The target was the sensor of an ECF-type sigma factor from Algoriphagus.

Target sequence: MKKLLLSAFILFAVGFGNAFAQTVDEEIKLVQEAFGKDKKTLIESYMNLSPEKAASFWPIYEEFEAERKVIGKERIMIINEYIEKFTHIGDAEADALTTRSLKNDAALNKLYSTYYSKLKKATSAMDAAKFIQVEFYISNTIRNVIQQELPFIGDI

Starting minibinder: DDDDDVEILFKMIRVVLAFLFRQFVRAFVRSVEEDKRRRSSSSSSSARRSFDDFVRSFFRFMRMILRRLRDYFDEEEMRKIRRMLISFLLEVFE

Predicted complex (target, then binder):
């Protein structure tokens, strides 16, 4: 049965292209690039900036995204560690993971404050506030769905 | 040899998910471009709803696949598959 499933997956998913580990990484990278363009499209659509303000806005947004992704990588590591240790987590590990998570969230919130200030100077308080609202909407939508896949600690 | 088969299967699942997600992203981009044309005459709430619907639809599809796979794998194997899926999504969205 498992070998039949493997054969079916090979035939449908990647048998015509490449079924190697590098193929997996290449596809993930393409998806990340496509989603990054989709996020920019949404932000452009919501912000509706004049050409002058847009010219100032986008370089700052790219800096923001680069720094946000660094913070996001730490969040990925925290969640992966939680999933691996989930069935035998004790008080010490629960404390360590929670402390790391709160520190990560504090770093992200500070990043939002820093870039709100930068965007306010480059555009306006109204535009910068709208960016924060749009960023929260996108981020919270994704975080909520991912969180639904995670068990609460102790719920074995 | 069964361990090698399982690891190959997990790699294939990730490739299939990456490919399917890419197709969903392309459909979403098309939807956003359509909303952009309409929004020259309407509000931005359409675009927000489209993104929320996209994310929810993809996760619903993902859960459907996991439910089908449960018929073929034991609980430990299913935990590994779910972990790989969550990691994939984190890498894409974060």
């Amino acid at each position: 049965m498992k070998k039949l499933l493997l054969s079916a997956f090979i035939l449908f998913a990647v048998g015509f292209g490449n079924a190697f580990a590098q193929t997996v990484d290449e596809e993930i990278k393409l998806v990340q690039e496509a989603f990054g363009k989709d996020k920019k499209t949404l932000i452009e659509s919501y912000m509706n900036l004049s050409p002058e303000k847009a010219a100032s806005f986008w370089p700052i947004y790219e800096e923001f995204e680069a720094e946000r992704k660094v913070i996001g990588k730490e969040r990925i590591m925290i969640i992966n560690e939680y999933i691996e240790k989930f069935t035998h987590i004790g008080d010490a590990e629960a404390d360590a993971l929670t402390t790391r998570s709160l520190k990560n969230d504090a770093a992200l919130n500070k990043l939002y404050s820093t870039y709100y200030s930068k965007l306010k100077k480059a555009t306006s308080a109204m535009d910068a506030a709208k960016f924060i609202q749009v960023e929260f909407y996108i981020s919270n939508t994704i975080r909520n769905v991912i969180q639904q896949e995670l068990p609460f600690i102790g719920d074995i | 040899d069964d361990d090698d088969d399982v690891e190959i299967l997990f790699k294939m699942i990730r490739v299939v998910l990456a490919f399917l997600f890419r197709q969903f992203v392309r459909a979403f981009v098309r939807s956003v471009e359509e909303d952009k044309r309409r929004r020259s005459s309407s509000s931005s709430s359409s675009a927000r709803r489209s993104f929320d619907d996209f994310v929810r639809s993809f996760f619903r599809f993902m859960r459907m696949i996991l439910r089908r796979l449960r018929d073929y794998f034991d609980e430990e194997e299913m935990r590994k598959i779910r972990r790989m899926l969550i990691s994939f999504l984190l890498e894409v969205f974060e």

All structures and binding effects here were computed, not measured, so however plausible, they remain predictions.

Carrying arginine 48 to leucine, the binder was predicted to bind more strongly than the starting design. Arg48, in the binder's second helix, had rested against the target's Tyr46 and Tyr137, with backbone hydrogen bonds to both. Leucine kept both packing contacts and the bond to Tyr46, and also reached the target's Leu42, Val134 and Ile138. A branched, nonpolar side chain probably suited this greasy patch better than a charged one. This mutant became the parent.

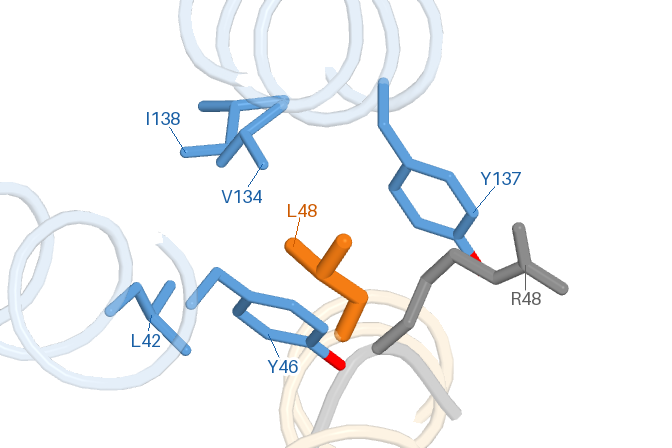
Arginine 48 to leucine beside target Leu42, Tyr46, Val134, Tyr137 and Ile138, with the old side chain gray, the new one orange and target residues blue. The close-ups each come from a single predicted structure, whose polar contacts are dashed; the text counts only contacts that most of the models share.

Incorporating valine 55 to isoleucine did not appreciably alter the computed affinity. Further along the same helix, both residues sat against the target's Thr141 and Val145. The extra carbon found no new partner, and valine stayed.

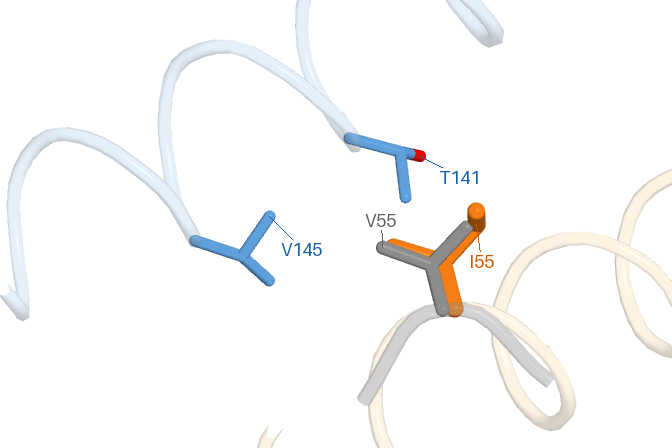
Valine 55 to isoleucine, with target Thr141 and Val145.

The valine 29 to glycine mutant gained predicted affinity. Val29, in the first helix, had pressed a nonpolar side chain against the target's charged Asp38, whereas glycine made a backbone hydrogen bond to it. Nearby, binder Val25 picked up target Phe35, and binder Glu33 formed a hydrogen bond with target Thr41. Glycine usually costs helix stability, but here losing the side chain may have let the helix settle closer. Gly29 joined Leu48 in the parent.

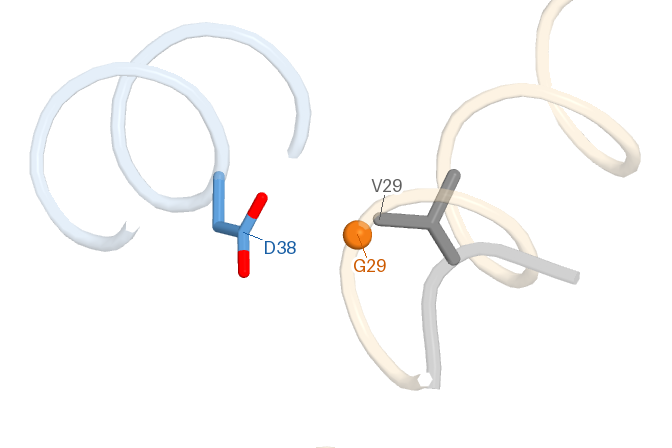
Valine 29 to glycine, with target Asp38.

Following aspartate 5 to glutamate, the modelled complex showed essentially unchanged binding. Neither residue held a lasting contact with the target from this spot near the binder's N-terminus, and the charge was the same. The replacement was dropped.

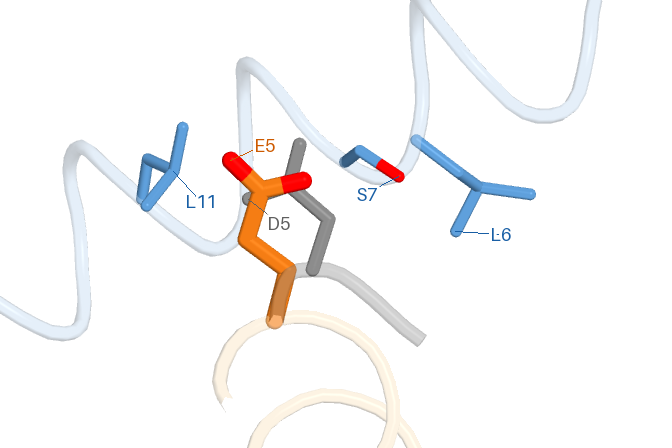
Aspartate 5 to glutamate, with target Leu6, Ser7 and Leu11.

Within the binder, changing arginine 26 to glutamine left predicted affinity about where it was. Arg26, in the first helix, had no consistent partner on the target, and glutamine only grazed Ala34. The positive charge seemed to matter little there, and the parent was kept.

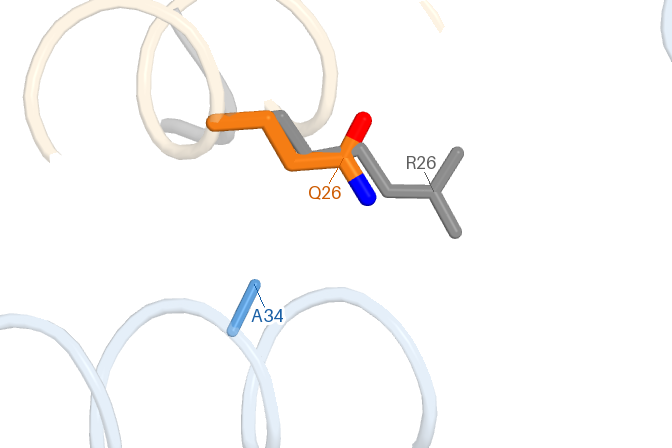
Arginine 26 to glutamine, with target Ala34.

For methionine 12 to glutamate, the prediction was unaltered binding. In the parent, this first-helix methionine had no stable hold on the target. Glutamate lay against the target's Ile10, but a nonpolar neighbor offered nothing to pair with its charge, which may be why the contact brought no benefit. Met12 remained.

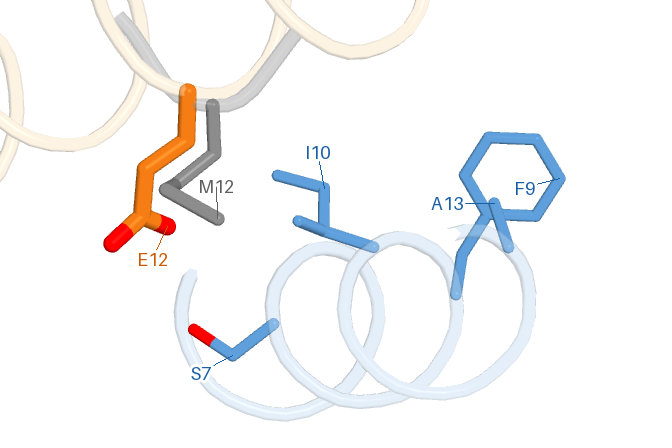
Methionine 12 to glutamate, with target Ser7, Phe9, Ile10 and Ala13.

With phenylalanine 59 changed to methionine, the binder was expected to bind much like the parent. Phe59, in the second helix, had covered the target's Val145, Ile146 and Glu149. Methionine kept Val145 and Glu149 but let go of Ile146. The aromatic ring therefore looked dispensable, though methionine offered no advantage and was not adopted.

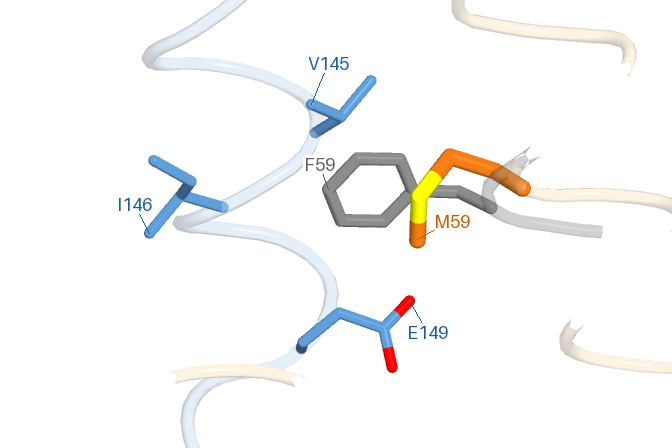
Phenylalanine 59 to methionine, with target Val145, Ile146 and Glu149.

Introducing phenylalanine 19 to alanine made no real difference to computed affinity. The first-helix ring had only skimmed the target's Glu27, and alanine brushed Glu27 and Ala19 of the target. Removing so large a side chain without penalty suggested that it contributed little to the interface. The parent stood.

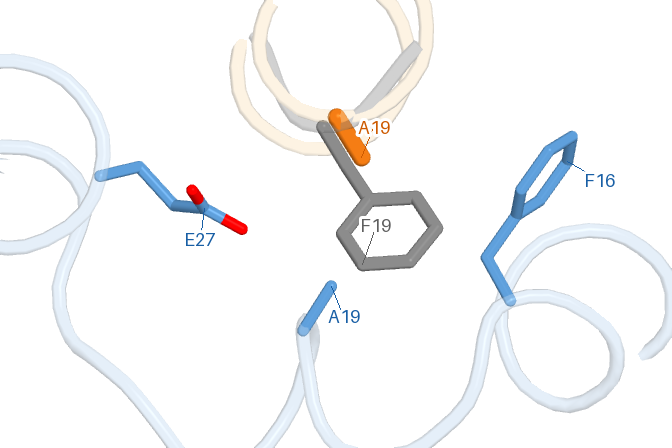
Phenylalanine 19 to alanine, with target Phe16, Ala19 and Glu27.

The valine 55 to leucine mutant kept roughly the parent's predicted affinity. Leucine held on to the target's Thr141 and Val145 and extended to Ile142. As with isoleucine, the added bulk was tolerated but unrewarded, so valine apparently already did what this site needed. It was retained.

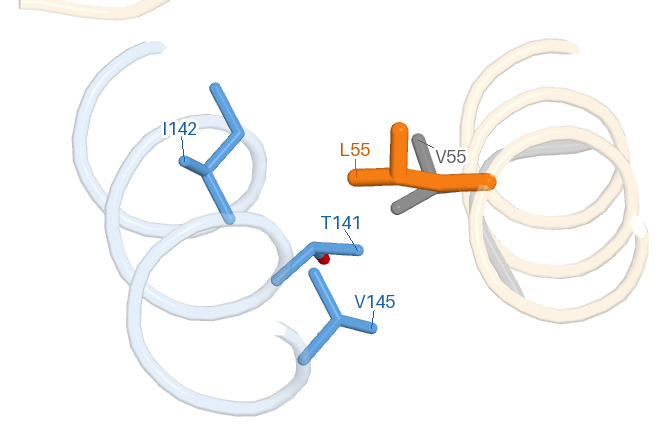
Valine 55 to leucine, with target Thr141, Ile142 and Val145.

After serine 44 to proline, modelled binding was about the same. This position lay in the loop leading into the binder's second helix, and both residues leaned on the target's Tyr46 and made a backbone hydrogen bond to it. Binder Ala47 lost its own backbone bond to that tyrosine, at no evident cost. The loop accepted the more rigid residue, but serine stayed.

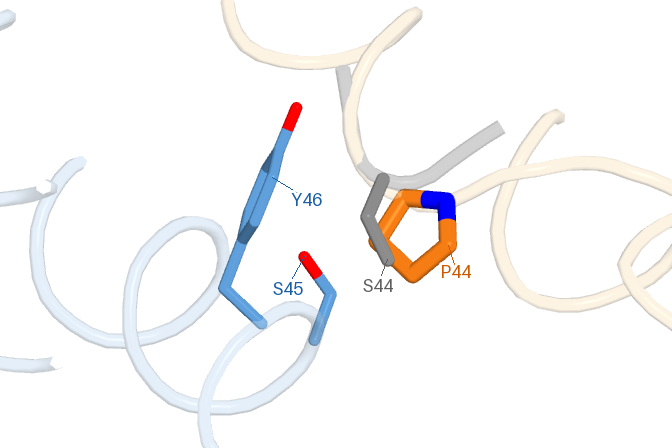
Serine 44 to proline, with target Ser45 and Tyr46.

Changing the binder's leucine 48 to glycine decreased its predicted affinity. Glycine made backbone hydrogen bonds to the target's Tyr46 and Tyr137, but gave up all of leucine's packing against those rings and against Leu42, Val134 and Ile138. Binder Ser44 and Ser45 also lost their bonds to target Tyr46. Together with the arginine comparison, this suggested that the position needed nonpolar bulk, for which backbone bonds were a poor substitute. Leu48 was kept.

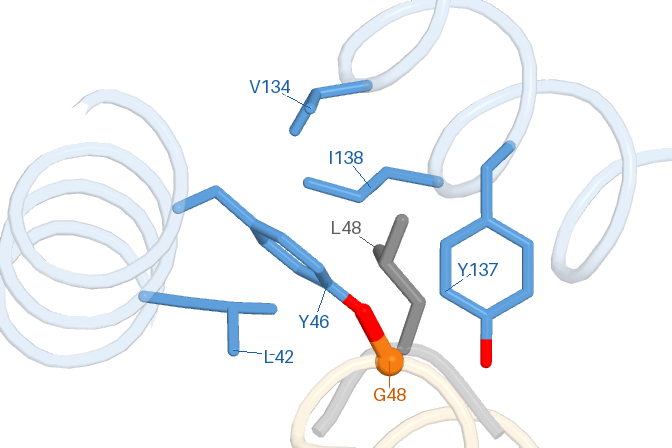
Leucine 48 to glycine, with target Leu42, Tyr46, Val134, Tyr137 and Ile138.

For glycine 29 to asparagine, the calculation gave impaired binding. Asparagine still hydrogen-bonded to the target's Asp38, in place of glycine's backbone bond. However, binder Val25 came away from target Phe35, and binder Glu33 from target Thr41, both contacts that had arrived with glycine. Since nonpolar valine and polar asparagine each trailed glycine, the likely issue was space more than polarity. Gly29 stayed.

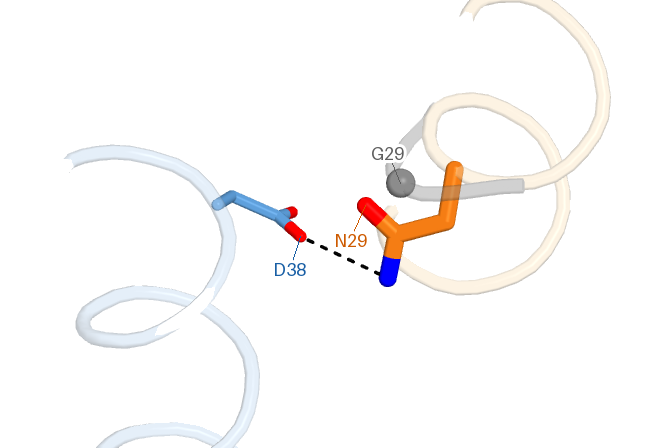
Glycine 29 to asparagine, with target Asp38.

Carrying arginine 49 to glutamine, the binder was predicted to be no different from the parent in strength. Although next to Leu48 in the second helix, this position made only glancing contact with the target's Tyr137, whichever residue it held. Its charge appeared unimportant, and the replacement was set aside.

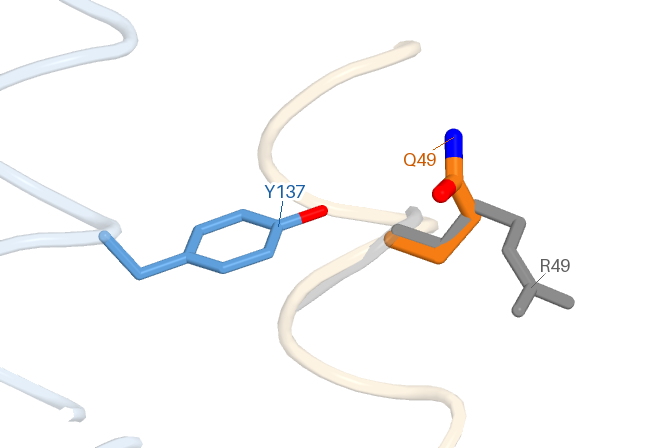
Arginine 49 to glutamine, with target Tyr137.

Incorporating phenylalanine 59 to arginine boosted the computed affinity. Arginine gave up phenylalanine's contact with the target's Ile146 but still lay along Val145 and Glu149. It also packed against and hydrogen-bonded to target Gln148, and formed a salt bridge with Glu149. Methionine had kept Val145 and Glu149 without any gain, so the charged tip was the likely source of the improvement. This mutant became the parent.

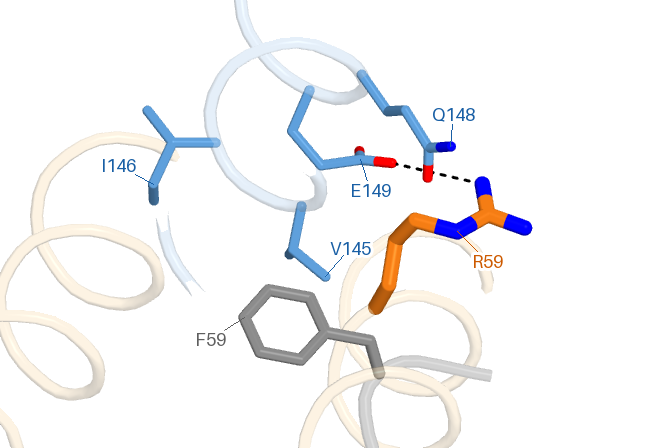
Phenylalanine 59 to arginine, with target Val145, Ile146, Gln148 and Glu149.

The glutamate 91 to aspartate mutant lost predicted affinity. Both residues made a backbone hydrogen bond from the binder's third helix to the target's Gln32, so the local contacts did not explain the drop. Far away, binder Leu48 lost a backbone bond to target Tyr137. Aspartate's weaker preference for helices might have contributed, but that was only a guess. Glu91 was retained.

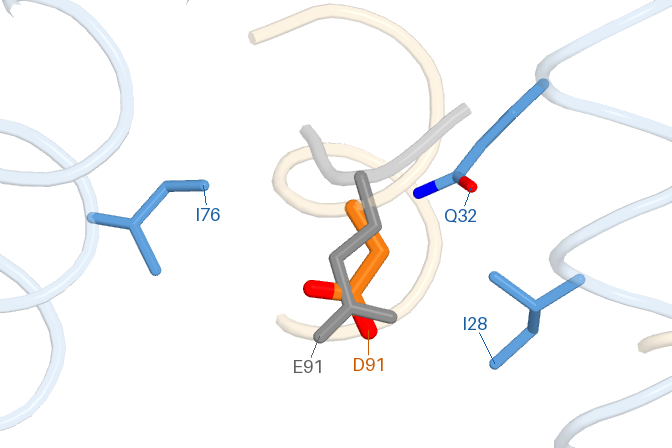
Glutamate 91 to aspartate, with target Ile28, Gln32 and Ile76.

The best design overall combined arginine 48 to leucine, valine 29 to glycine and phenylalanine 59 to arginine. It was predicted to bind far better than the starting design, with a confidently modelled interface.

Final minibinder: DDDDDVEILFKMIRVVLAFLFRQFVRAFGRSVEEDKRRRSSSSSSSALRSFDDFVRSFRRFMRMILRRLRDYFDEEEMRKIRRMLISFLLEVFE

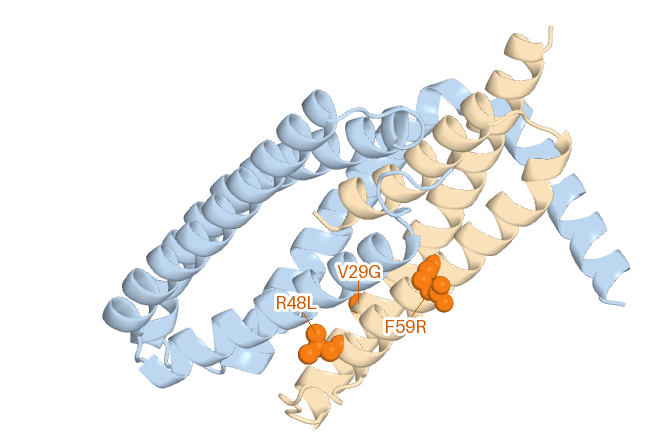
The whole final complex, with the target pale blue, the binder pale orange and the side chains that differ from the start as orange spheres.

For this target, the predictions favored a nonpolar core with complementary charges around it. Binder position 48 wanted a hydrophobic side chain such as leucine against target Leu42, Tyr46 and Tyr137. Position 59 did best with long, positive arginine beside target Gln148 and Glu149, and position 29 with glycine near target Asp38. Valine, isoleucine and leucine served about equally at 55.

The rest of the modelled core went untested: binder Val25, Phe28, Phe51 and Phe93 gathered around target Phe35, while Ile86, Phe88 and Leu90 met target isoleucines. So did the salt bridges from binder Arg14, Arg22, Arg63 and Arg83 to target Asp25, Glu27, Glu149 and Glu84, respectively.

The predictions argued against arginine or glycine at binder position 48, valine or asparagine at 29, and aspartate at 91. The replacements tried at 5, 12, 19, 26, 44 and 49 offered little either way.